The target is tRNA 2-thiouridine synthesizing protein E (dissimilatory-type sulfite reductase gamma subunit) from Desulfovibrionaceae.

Target sequence: MAEISFQGKTFEVDEDGFLLRFDDWCPEWMEFVKESEGIAEITPDHQKILDFLQDYYKKNGIAPMVRILSKNTGYKLKEVYELFPSGPGKGACKMAGLPKPTGCV

Starting nanobody sequence: QVQLVETGGGLVQPGGSLRLSCTASGFTFSIYFMRWVRQAPGKGLEWLSGILVKGGATTYADSVKGRFTISRDNAKNTLYLQMNSLQPDDTAVYFCAATSKKGGPYLISVEGIDYWGQGTQVTVSS

This is the structural model for those sequences.
């Protein structure tokens, strides 16, 4: 277990760098992941994926499968990797504050 | 030639403080994630702390948070670890480590280290 400090906020994370609790998510978490992943800026395309992931998680208690993400946002897997270099799980789900996904990413 | 040189280790009594320095050469220090790692006698490597390139984000293992403070001075190519409230269990060889790799694991673990220092001994004993 570890603690991350960024821009006056602190976050508890698991050994893979995912937030321990979704409710700790804030915009500073998004900015931390952007900077640690080397993403130059968060675009509206990024935000659309992040909003979907967070809404889906709030309703279902689990991260969506990649197929569900693609169907509902219109982004194919290749486009998700272009936006999030570490992919839908280690990139997008992590930035959205979701726990480490299992099985589908 | 890449070099990381730790200084500031030594013998200290329980409850004492030490500040470690790590001076880097041979690579562009300001674009590397930096970490502190230690190895106690007869034990494996333990990640302690990490810091982003600009010093804007810092990470700490639960075992040292609140007692240890990582910082960096990119103008001096130097990484620091302020260690307070030292206890005998903190006795170890302390290493600085650098990586150009990106992502969260390279700030919170011993994975993906490009360059290691030679280490400096810290001994906490009465």
């Amino acid at each position: 277990m570890a603690e991350i400090s960024f821009q006056g906020k602190t976050f508890e994370v698991d050994e893979d760098g995912f937030l321990l609790r979704f409710d700790d998510w804030c915009p500073e978490w998004m900015e931390f992941v952007k900077e640690s992943e080397g993403i130059a800026e968060i675009t509206p395309d990024h935000q659309k994926i992040l909003d979907f992931l967070q809404d889906y998680y709030k309703k279902n208690g689990i991260a969506p499968m990649v197929r569900i993400l693609s169907k509902n946002t219109g982004y194919k897997l290749k486009e998700v990797y272009e936006l999030f270099p570490s992919g839908p799980g280690k990139g997008a789900c992590k930035m959205a504050g979701l726990p480490k996904p299992t099985g589908c990413v | 030639q890449v070099q990381l040189v730790e200084t500031g280790g030594g013998l200290v009594q329980p409850g004492g403080s030490l500040r470690l320095s790590c001076t880097a050469s041979g690579f562009t220090f300001s674009i590397y994630f930096m970490r502190w790692v230690r190895q106690a006698p007869g034990k494996g490597l333990e990640w302690l702390s990490g810091i982003l390139v600009k010093g804007g984000a810092t990470t700490y293992a639960d075992s040292v948070k609140g007692r240890f403070t990582i910082s960096r001075d990119n103008a001096k190519n130097t990484l620091y670890l302020q260690m307070n409230s030292l206890q005998p269990d903190d006795t170890a060889v302390y290493f600085c480590a650098a990586t150009s790799k990106k992502g969260g694991p390279y700030l919170i673990s011993v994975e993906g280290i490009d360059y290691w220092g030679q280490g400096t001994q810290v001994t906490v004993s009465s």

All structures and outcomes here are computed predictions, and none is a measurement.

Ile108Gln (nanobody residues are numbered sequentially) gives a large predicted loss against the starting design, the initial reference. This CDR3 isoleucine rests against target Asp16, whereas the glutamine variant cannot be placed reliably on the target. The position may need a nonpolar side chain despite its acidic neighbour.

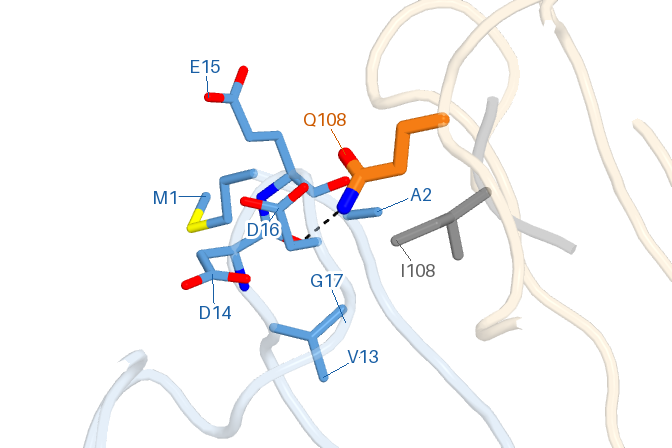
Ile108Gln, with the old side chain in gray, the new one in orange and target residues, including Val13 and Asp16, in blue. Throughout, dashed lines are the polar contacts of just the one model drawn; some don't hold up in repeat predictions, and the text doesn't count them.

Leu107Pro, also in CDR3, is predicted to bind worse. Leucine makes a hydrophobic contact with target Phe32, and with proline the binding mode becomes uncertain. Proline's shorter reach and constrained backbone could both contribute.

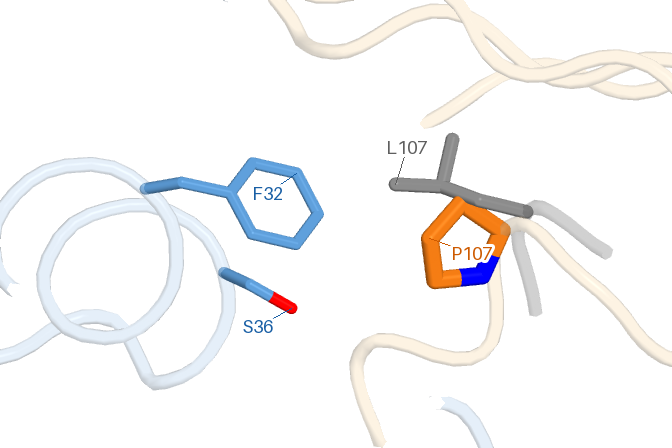
Leu107Pro beside target Phe32 and Ser36.

Pro105His brings a large predicted gain and becomes the reference. The CDR3 proline only grazes target Lys94, while histidine lightly touches Glu15 and Asp16 as well. A polar ring may suit these charged neighbours, or removing proline may relax the loop, but such faint contacts do not explain the size of the gain.

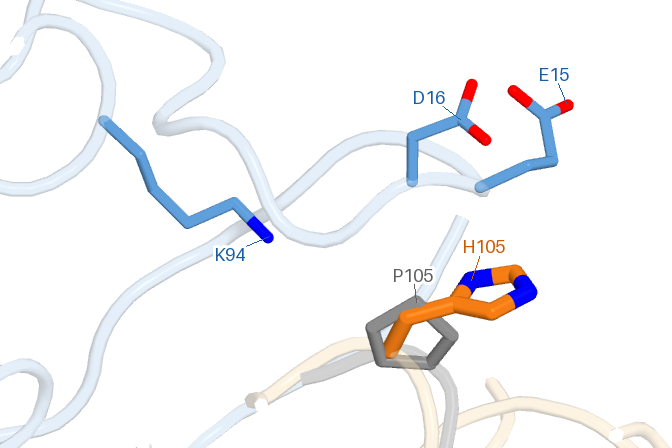
Pro105His with target Glu15, Asp16 and Lys94.

Thr59Arg is predicted to be severely damaging. The CDR2 threonine lies against target Ile4, between nanobody residues 58 and 60, whose backbones pair with a target strand. The variant has no dependable pose, plausibly because a long, charged side chain fits poorly beside that pairing.

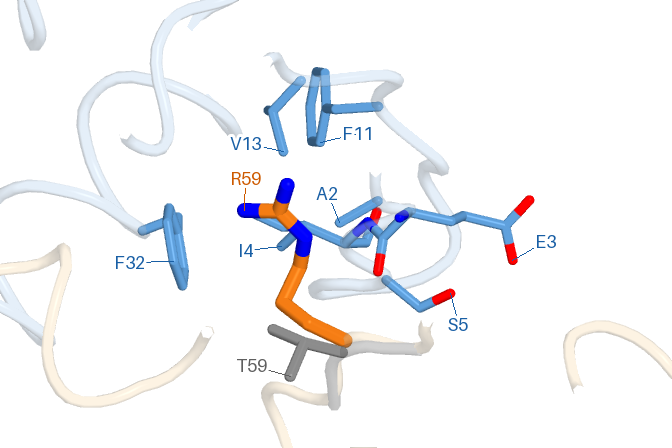
Thr59Arg laid onto the reference pose, near target Glu3, Ile4, Ser5 and Phe32.

With Leu52Gln, predicted binding is much weaker. The CDR2 leucine sits against target Ser36, but glutamine only brushes Phe6, Phe32, Glu35 and Ser36. A new salt bridge between nanobody Lys65 and target Glu12 apparently cannot make up for the looser packing.

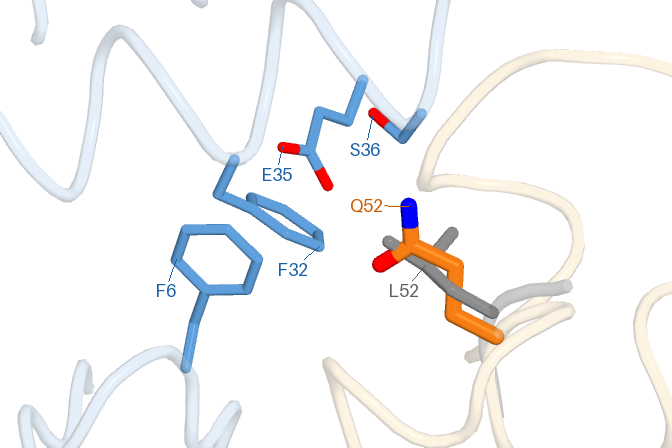
Leu52Gln among target Phe6, Phe32, Glu35 and Ser36.

Phe33Tyr in CDR1 is expected to hurt. Tyrosine keeps the ring's contact with target Ser36 and adds a hydrogen bond to that residue's backbone. The contacts alone do not account for the loss, although stripping water from the hydroxyl may cost more than the bond returns.

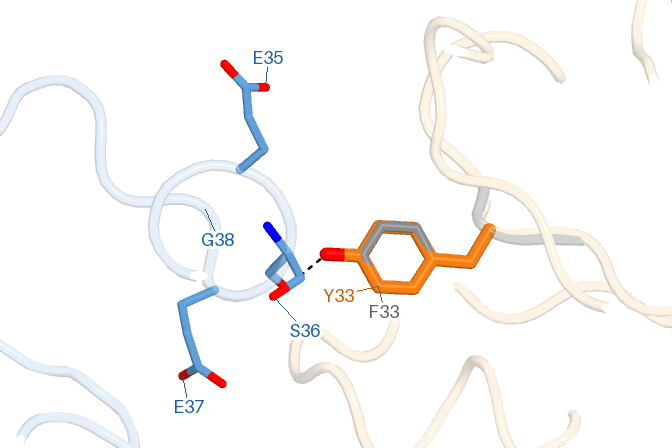
Phe33Tyr alongside target Glu35 through Gly38.

Gly56Ile is predicted to be tolerated, with no clear change, and is not carried forward. The CDR2 glycine skims target Ser5, Phe6 and Gln7, while isoleucine settles against Phe6 and Glu35. There seems to be room for a side chain here, but little reward for filling it.

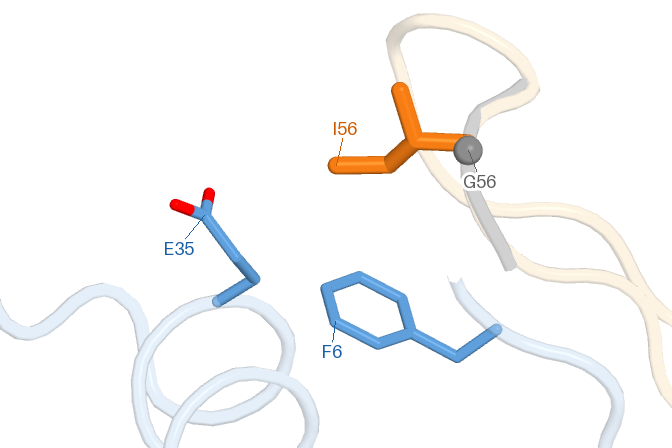
Gly56Ile with target Phe6 and Glu35.

Thr58Ser leaves predicted binding about the same, so the reference keeps threonine. Both CDR2 residues form a backbone hydrogen bond with target Ser5, which probably explains why the methyl group matters little. Elsewhere, nanobody Lys102 loses its contact with target Glu37.

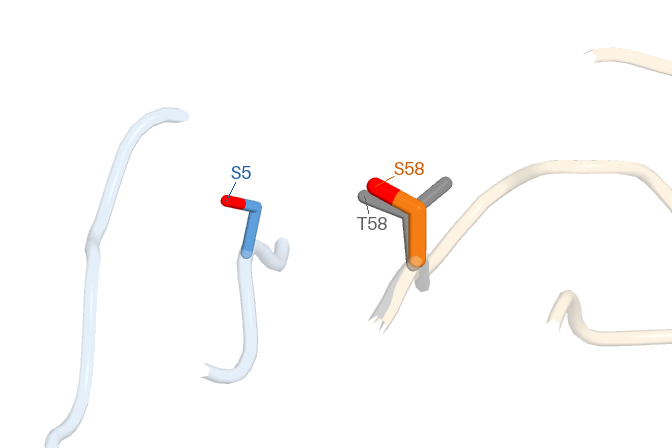
Thr58Ser next to target Ser5.

Gly104His produces a large predicted loss. The CDR3 glycine has only glancing contact with target Ser36 and Glu37. Histidine presses against target Gly17, Phe32 and Lys94, hydrogen-bonds to Lys94 and the Gly17 backbone, and bonds through its own backbone to Glu37. These additions do not explain the result, though a bulky polar ring may be costly to bury here.

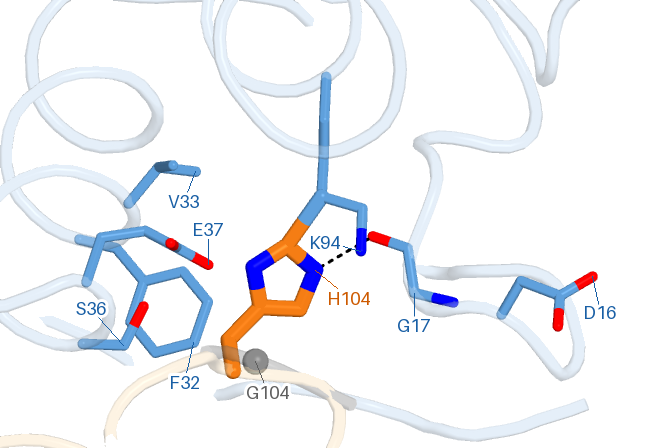
Gly104His amid target Gly17, Phe32, Glu37 and Lys94.

Gly103Glu is predicted to bind far worse. This CDR3 glycine makes a backbone-to-backbone hydrogen bond with target Ser36, and no trustworthy complex emerges with glutamate. A side chain may disturb the local backbone shape, and a negative one may also be repelled by target Glu37.

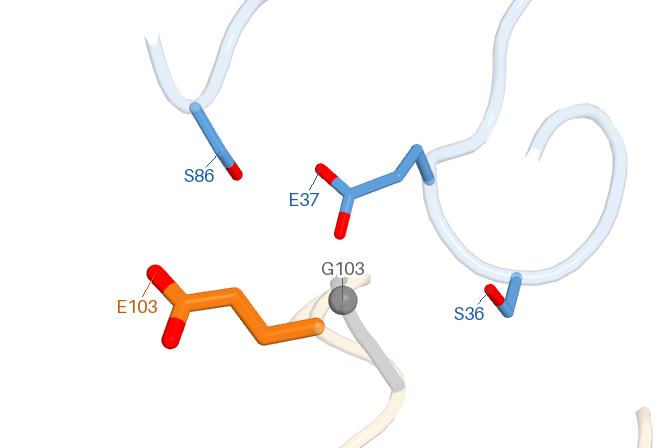
Gly103Glu near target Ser36, Glu37 and Ser86.

Lys102Asn in CDR3 weakens predicted binding. Both residues contact target Glu37, and in the variant nanobody Leu52 also reaches target Phe32. Losing a positive charge beside the glutamate is a plausible cause, although the lysine forms no modelled salt bridge.

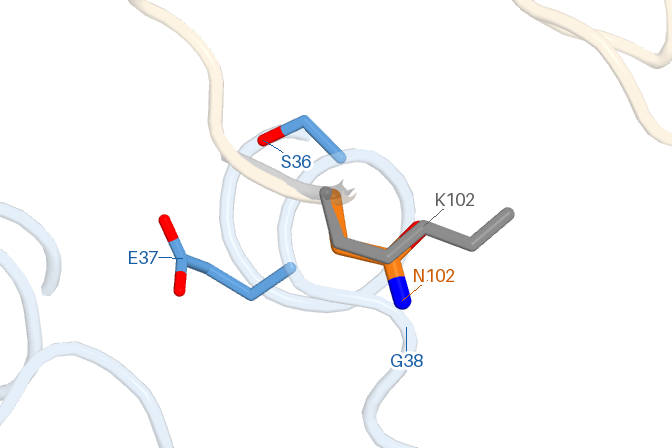
Lys102Asn beside target Ser36, Glu37 and Gly38.

Gly103Gln is predicted to be damaging. The backbone hydrogen bond to target Ser36 gives way to marginal contacts with Ser36, Glu37 and Ser86, while nanobody Gly104 gains a backbone bond to target Glu37. Since neutral glutamine also loses, though less heavily than glutamate, the position probably depends on glycine's small size or flexibility.

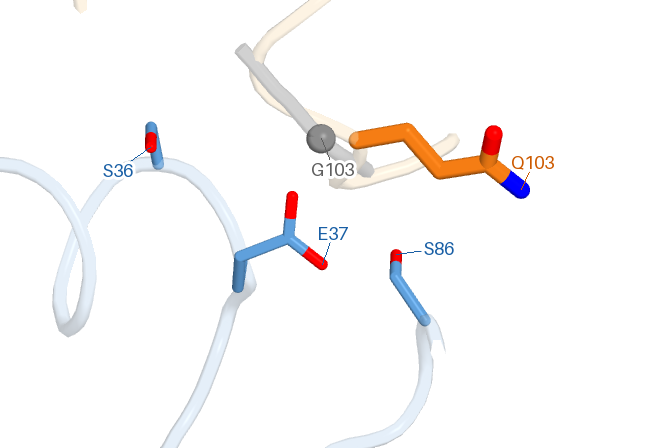
Gly103Gln with target Ser36, Glu37 and Ser86.

Gly104Val is predicted to be advantageous and joins His105 in the reference. Where glycine scarcely met the target, valine nestles against Phe32, Val33 and Lys94. Nanobody framework residue Asp62 also gains a backbone hydrogen bond with target Met1. The contrast with histidine suggests that this largely hydrophobic patch suits a compact, nonpolar side chain.

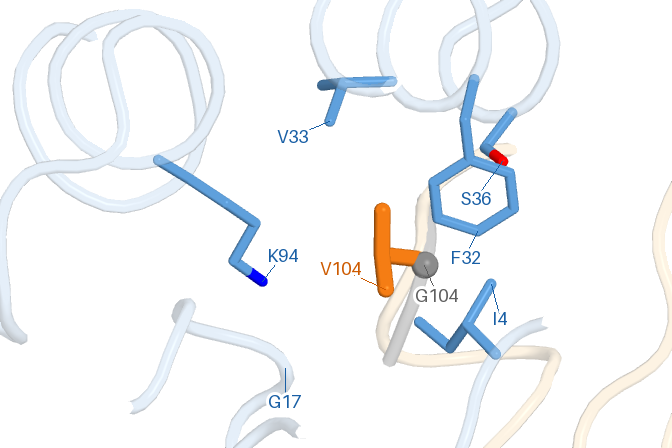
Gly104Val among target Phe32, Val33 and Lys94.

Ile108Phe gives a predicted loss. The ring trades isoleucine's contact with target Asp16 for Ala2, Ile4, Val13 and Gly17, while nanobody Val104 adds contact with target Ser36 and a backbone bond to Glu37. Together with the glutamine variant, this suggests that isoleucine's shape matters as well as its nonpolar character.

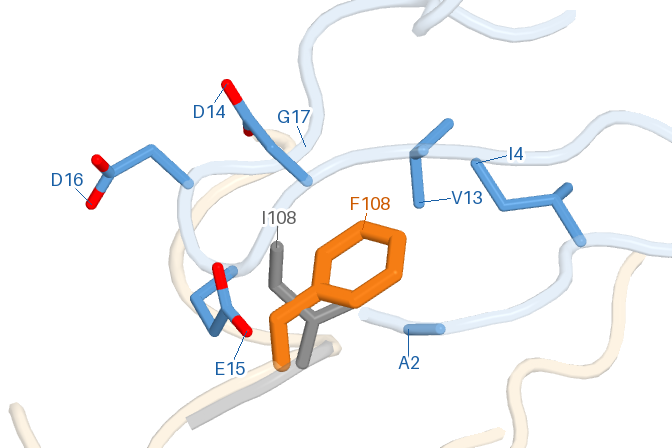
Ile108Phe with target Ala2, Ile4, Val13, Asp16 and Gly17.

Val53Pro is expected to help and is kept in the reference. Neither residue at this CDR2 position makes lasting contact with the target, although nanobody Val104 gains a backbone hydrogen bond to target Glu37. The benefit is presumably indirect, perhaps from proline steadying the loop beside Leu52.

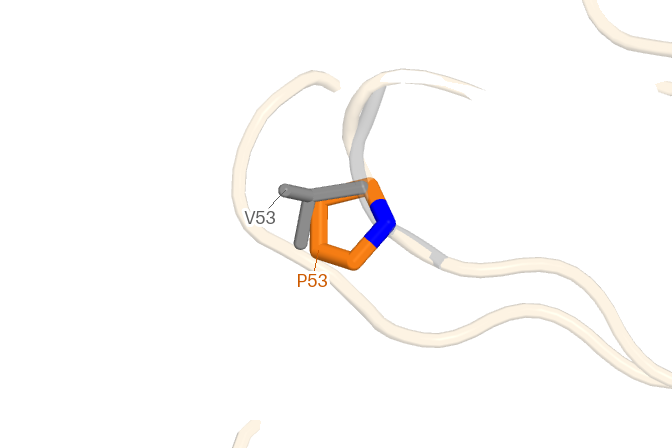
Val53Pro, with no target residue close enough to be drawn.

For Phe33Asn, predicted binding is weaker. Asparagine does not sustain the ring's contact with target Ser36, and the bond between nanobody Val104 and target Glu37 disappears. With tyrosine also disfavored, this CDR1 position appears to prefer a large side chain without a polar group.

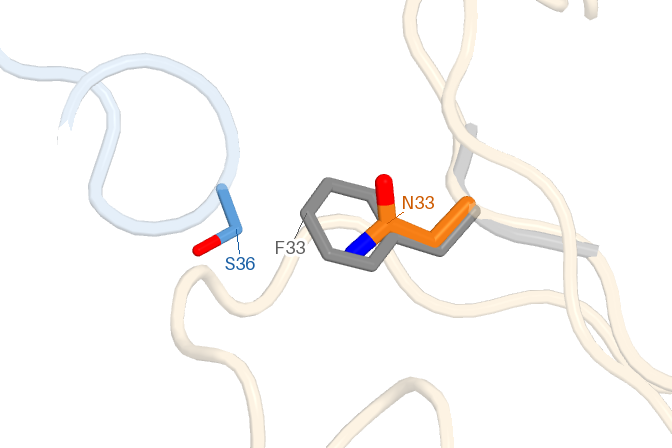
Phe33Asn near target Ser36.

The best design overall carries Val53Pro+Gly104Val+Pro105His. It has a confidently modelled interface and is predicted to bind far better than the starting nanobody.

Final sequence: QVQLVETGGGLVQPGGSLRLSCTASGFTFSIYFMRWVRQAPGKGLEWLSGILPKGGATTYADSVKGRFTISRDNAKNTLYLQMNSLQPDDTAVYFCAATSKKGVHYLISVEGIDYWGQGTQVTVSS

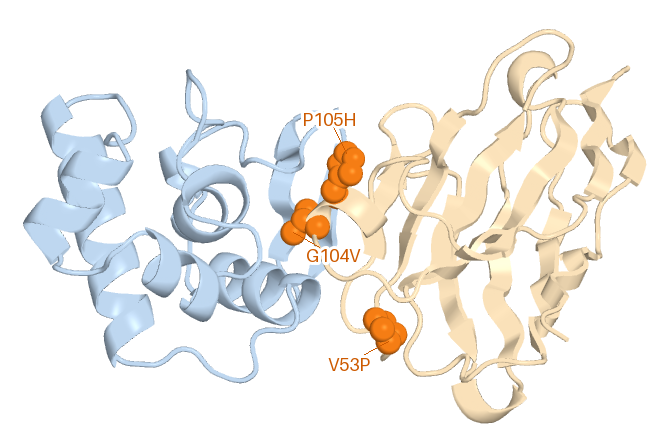
The final complex, with the target in pale blue, the nanobody in pale orange and the side chains of its Pro53, Val104 and His105 as orange spheres.

The predictions favor a binder that pairs with the target's N-terminal strand and covers the helix from Phe32 to Glu37. Along the strand, the backbones of nanobody residues 58 and 60 bond to target Ser5 and Glu3, with threonine or serine acceptable at 58 and threonine preferred over arginine at 59. Against the helix, they favor the nanobody's nonpolar Phe33, Leu52, Val104 and Leu107, with Gly103 for a close backbone approach and Lys102 beside target Glu37. Near the target's acidic loop, histidine is preferred at nanobody position 105 and isoleucine at 108, while proline at 53 appears to help without touching the target.

The mutations to avoid are polar replacements at the nonpolar positions, glutamate or glutamine at 103, bulky rings at 104 or 108, proline at 107 and asparagine in place of Lys102. Extra contacts or hydrogen bonds alone are a poor guide here, since several variants gain them and are still predicted to bind worse.